The target is a riboflavin kinase from a Microbotryomycetes fungus. Its site combines a strand surface, short helical stretches and several loops, and the binder is a 125-residue nanobody. All structures and effects here are computed, and none has experimental confirmation.

Target sequence: MSSLVTRPKPIQHDPSVVRELIAGPHDGPQPPFPVYLDGWVTRGFGRGSKDLGCPTANLPDSSIAPYAETLSTGVYFGFARVLDPNSATRSSTTSAFPTSSSSNDSKNEHDGVFPMVMSIGWNPFYNNDTRTAEVHVLHTYPSDFYGKQLRVVMLGFIRPEYNYGSMDALIADINTDKLVALNSVSSPSPSPSSISTELTAAAPAVIPAKRGTNYARFAEDGFFWRESTLEPLPEGVDPEKKREK

Starting nanobody: DVQLVESGGGLVQPGGSLRLSCAASGRTFSNILVGWFRQAPGKAREFVVAIDQKGDTADAVSLEGRFTISRDNAKNTVYLQINSLRPEDTAVYYCASLAYITIHSLFYEGFYDYWGQGTLVTVSS

Numbering runs sequentially along each chain, without an antibody scheme. Mutations are always in the binder.

Trial 1 is I103R+L106S+Y108F, all in CDR3. Ile103 rests against the target's Ser119 and Ile174, Leu106 against its Met167, and Tyr108 against its Phe45 and Pro124. Scored against the target, the variant shows a large predicted loss in affinity. It has no reliable pose, so new contacts cannot be read. Making two hydrophobic side chains polar may be costly, but no single mutation can be blamed.

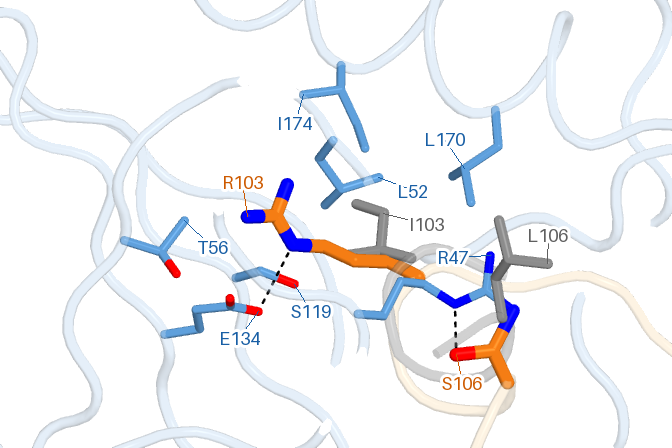
I103R and L106S near target Ser119, Leu170 and Ile174, with old side chains gray, new ones orange and target residues blue. Here and below, any dashes link polar atoms that lie close in one sampled model; only those that persist from model to model count as bonds in the text.

Trial 2 is D52N+K54N+T102N. In CDR2, Asp52 touches target Met167 and hydrogen-bonds to its backbone, while Lys54 grazes target Gly165 and Ser166. In CDR3, Thr102 meets the target's Pro10 and Glu161. From what the model says, these mutations likely diminish binding greatly. The placement is again too uncertain to interpret, and the three effects cannot be separated.

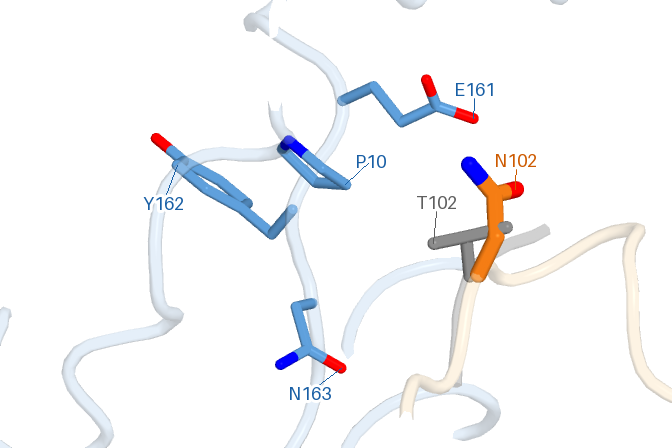
T102N, laid onto the earlier design's pose, near target Pro10, Glu161 and Asn163.

Trial 3 takes K54N alone, replacing the lysine that grazes target Gly165 and Ser166. In the model, it lowers affinity. Asparagine makes the same faint contacts, so they do not explain the loss. The drop is smaller than in trial 2, suggesting that the other mutations added to it there.

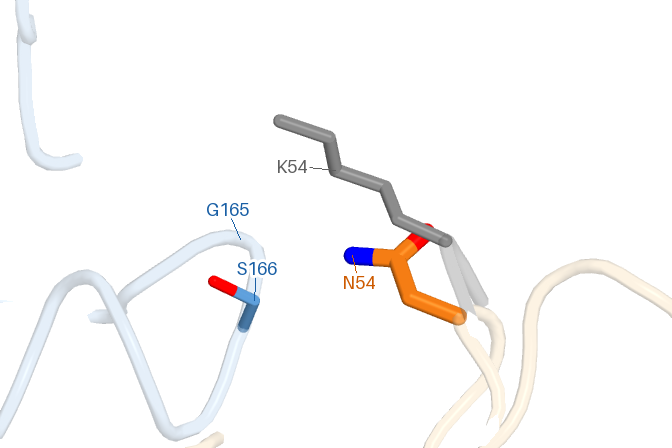
K54N beside target Gly165 and Ser166.

Trial 4 is G110Y, at a CDR3 glycine that only brushes the target's Pro124 and Phe125. Its predicted effect on binding is essentially null. The tyrosine reaches target Arg7 and Pro124, while target Phe125 trades binder Glu109 for Tyr108. Contacts may be reshuffled more than improved, and the glycine stays.

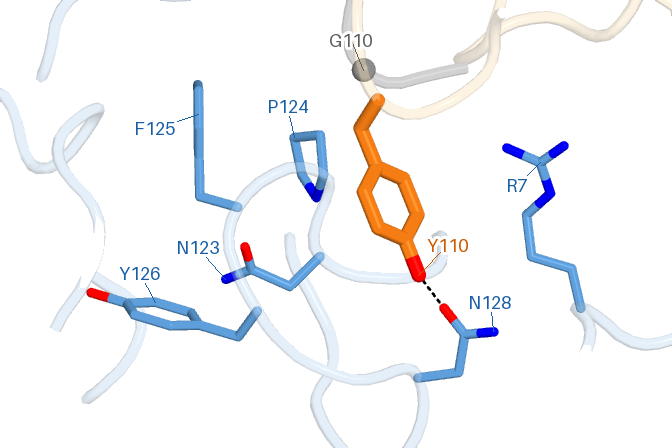
G110Y near target Arg7, Pro124 and Phe125.

Trial 5, F111R, replaces a CDR3 ring lying against target Pro124. It is predicted to leave binding about unchanged. Arginine keeps that contact, though its charge comes near target Arg7. The position seems not to need a ring, but the starting design remains the best design so far.

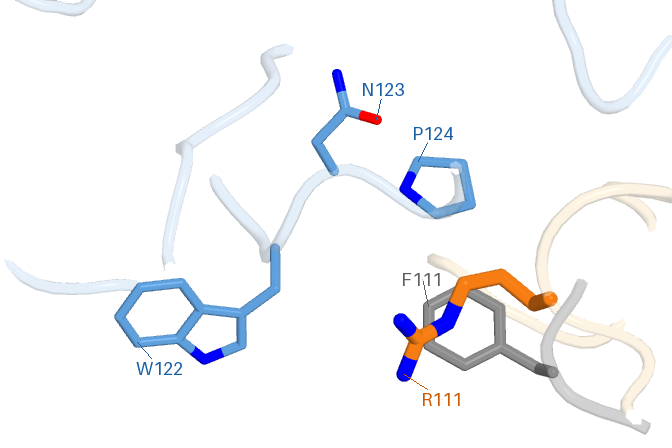
F111R beside target Trp122, Asn123 and Pro124.

Trial 6, D52H, changes the aspartate that touches target Met167 and bonds to its backbone. Relative to the best design so far, the modelled association is much weaker. Histidine bonds to the backbone of target Gly165 instead and loses Met167, while binder Glu109 leaves target Phe125. A small carboxylate is well suited to accepting a backbone hydrogen bond, and the bulkier ring probably cannot reproduce that fit.

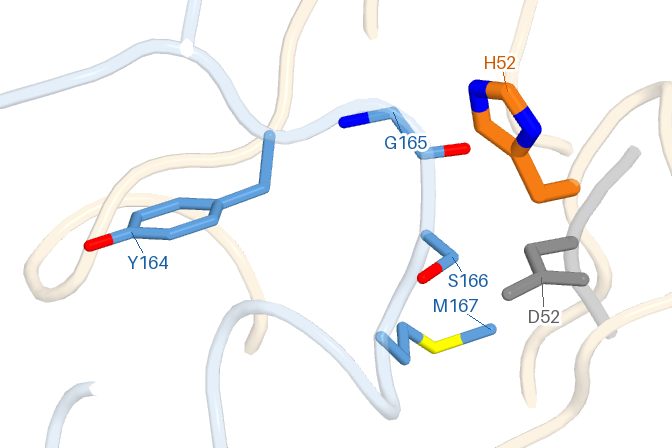
D52H beside target Gly165, Ser166 and Met167.

Trial 7 is Y108N, at the tyrosine resting on the target's Phe45 and Pro124. This variant shows a computed gain in affinity. Asparagine keeps only the Phe45 contact, so added contacts cannot account for the gain. A smaller side chain may let CDR3 settle more easily between the target's loops. Y108N is carried forward.

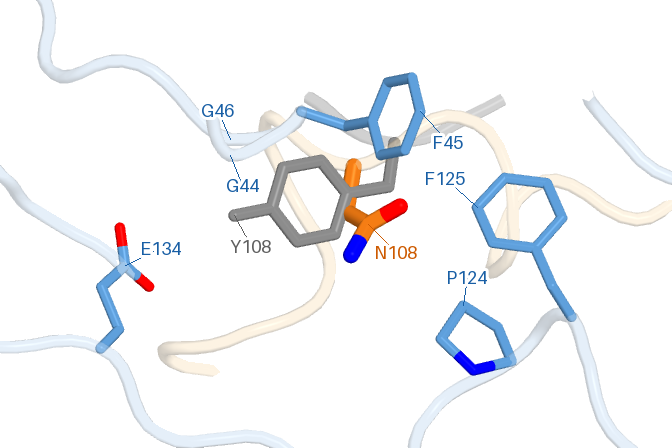
Y108N near target Phe45, Pro124 and Phe125.

Trial 8 is Y100E, where the CDR3 tyrosine now touches the target's Pro10 and Asn163. The model suggests little effect on binding. Glutamate keeps both contacts and adds a salt bridge to target Lys9, which may only repay the cost of shedding water from the charges. The mutation is not adopted here.

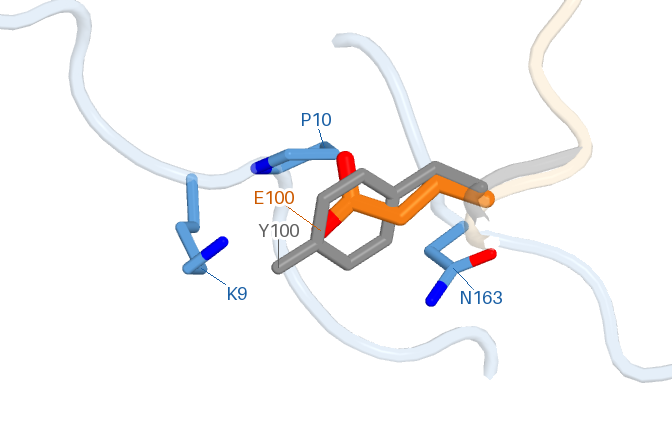
Y100E with target Lys9, Pro10 and Asn163.

Trial 9 is D56K+Y100E+E109P. In CDR2, Asp56 sits against the like charge of target Asp168. Tyr100 touches target Pro10 and Asn163, and Glu109 touches target Phe125 and pairs with target Arg243. Together, the mutations raise predicted affinity. Lys56 forms salt bridges with the target's Asp51 and Asp168 and lies along its Met167. Glu100 keeps the tyrosine's contacts without the Lys9 bridge, Pro109 meets target Phe45, and binder Gln53 gains a hydrogen bond to the target's Gly165 backbone.

Turning repulsion into attraction is a plausible reason, and Y100E alone did little, but neither D56K nor E109P is isolated. All three join Y108N in the best design so far.

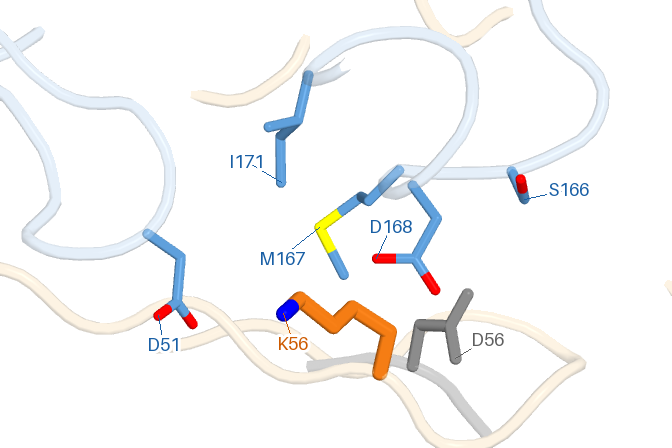
D56K with target Asp51, Met167 and Asp168.

Trial 10 is H104R. This CDR3 histidine lies along target Ser119, Ile120 and Gly121, hydrogen-bonding to the Ser119 side chain and the backbones of Ser119 and Gly121. The computed effect is close to null. Arginine keeps those bonds, adds one to target Thr132 and pairs with target Glu134. Binder Thr102 and Asn108 also gain hydrogen bonds, while Ile103 loses target Ser119. The extra polar contacts may merely offset the cost of burying a charge, and histidine stays.

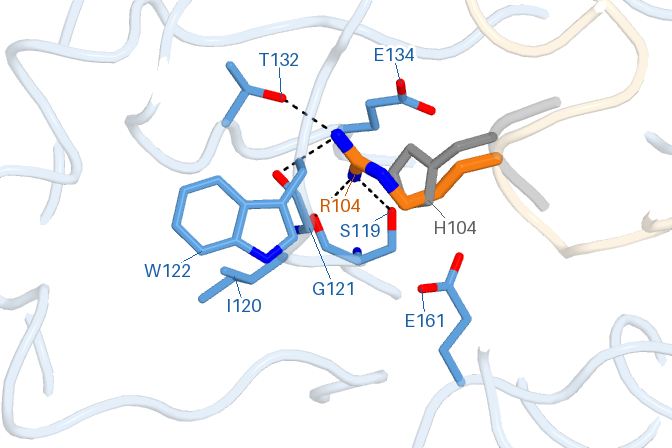
H104R with target Ser119, Gly121, Thr132 and Glu134.

Trial 11, I103E, replaces the isoleucine against the target's Ser119 and Ile174. Binding is predicted to stay about the same. Glutamate keeps both contacts, reaches target Leu170 and pairs with target Arg159, but approaches the target's acidic Glu161 and Asp177. Attraction and repulsion may cancel, so this position apparently tolerates an acid without benefit. Isoleucine is retained.

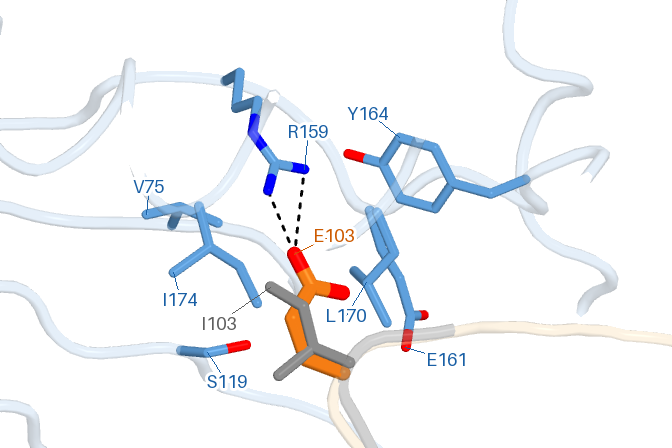
I103E among target Arg159, Glu161, Leu170 and Ile174.

Trial 12 is K56R, at the lysine bridging the target's Asp51 and Asp168. Relative to the best design so far, the modelled association hardly changes. Arginine preserves both bridges. Binder Asp59 gains a backbone hydrogen bond with target Ser49, while Gln53 loses its bond to target Gly165. Either positive side chain seems to serve, and lysine stays.

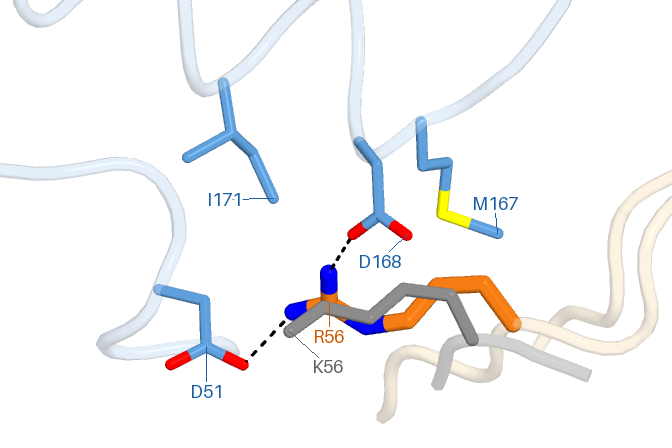
K56R with target Asp51, Met167 and Asp168.

Trial 13 is F107L, at a CDR3 ring nestled against the target's Phe45, Gly46 and Leu52. The variant shows no clear change in predicted affinity. Leucine gives up those contacts and touches target Gly48 instead, suggesting that this glycine-rich loop accepts more than one hydrophobic shape. Phenylalanine remains.

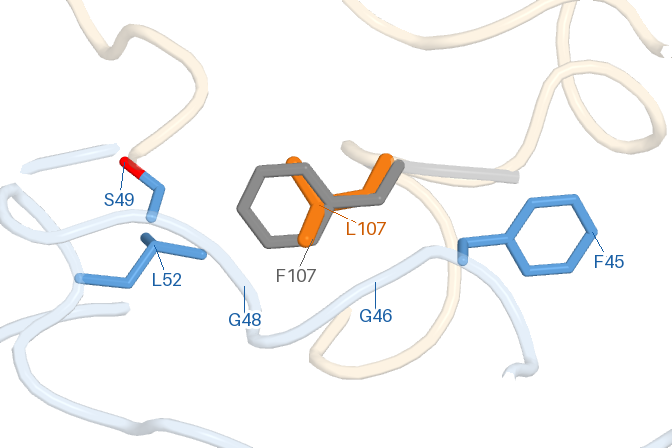
F107L near target Phe45, Gly46, Gly48 and Leu52.

Trial 14 is T102Y, at the threonine touching target Glu161. According to the model, it likely diminishes binding. Tyrosine keeps Glu161 and adds target Pro10, so the contacts offer no clear explanation, although the ring may crowd neighboring CDR3 residues. It is not kept.

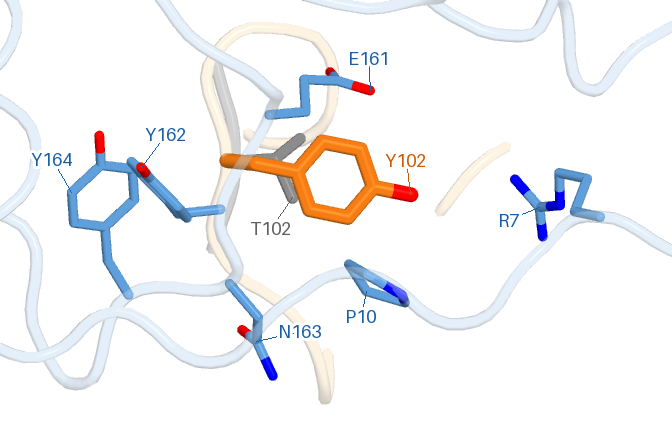
T102Y near target Pro10, Glu161 and Asn163.

The best design overall comes from trial 9 and carries D56K+Y100E+Y108N+E109P. It is predicted to bind far better than the start, with a confidently modelled interface.

Final sequence: DVQLVESGGGLVQPGGSLRLSCAASGRTFSNILVGWFRQAPGKAREFVVAIDQKGKTADAVSLEGRFTISRDNAKNTVYLQINSLRPEDTAVYYCASLAEITIHSLFNPGFYDYWGQGTLVTVSS

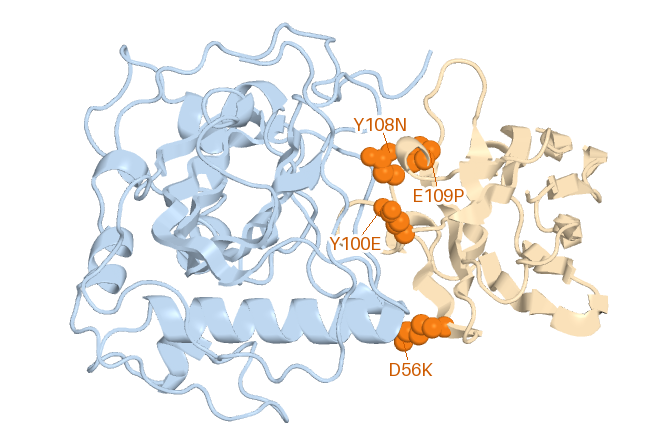
The final complex, with the target pale blue, the binder pale orange and side chains that differ from the start as orange spheres.

The predictions favor a binder that surrounds target Met167 with Leu33, Leu106 and a backbone-bonding Asp52. Beside these, lysine or arginine at binder position 56 complements the target's Asp51 and Asp168. In CDR3, Ile101 makes backbone hydrogen bonds to target Asn163 and Tyr164, though it is never varied, and histidine or arginine at 104 bonds to the target's Ser119 strand. Near target Phe45, asparagine is favored over tyrosine at binder position 108, alongside a hydrophobic residue at 107 and, in the winning combination, proline at 109.

Binder positions 100, 103, 110 and 111 each tolerate the single substitution tried, and added salt bridges do not by themselves guarantee a predicted gain. The predictions argue against histidine at 52, asparagine at 54, tyrosine at 102 and the combination I103R+L106S+Y108F.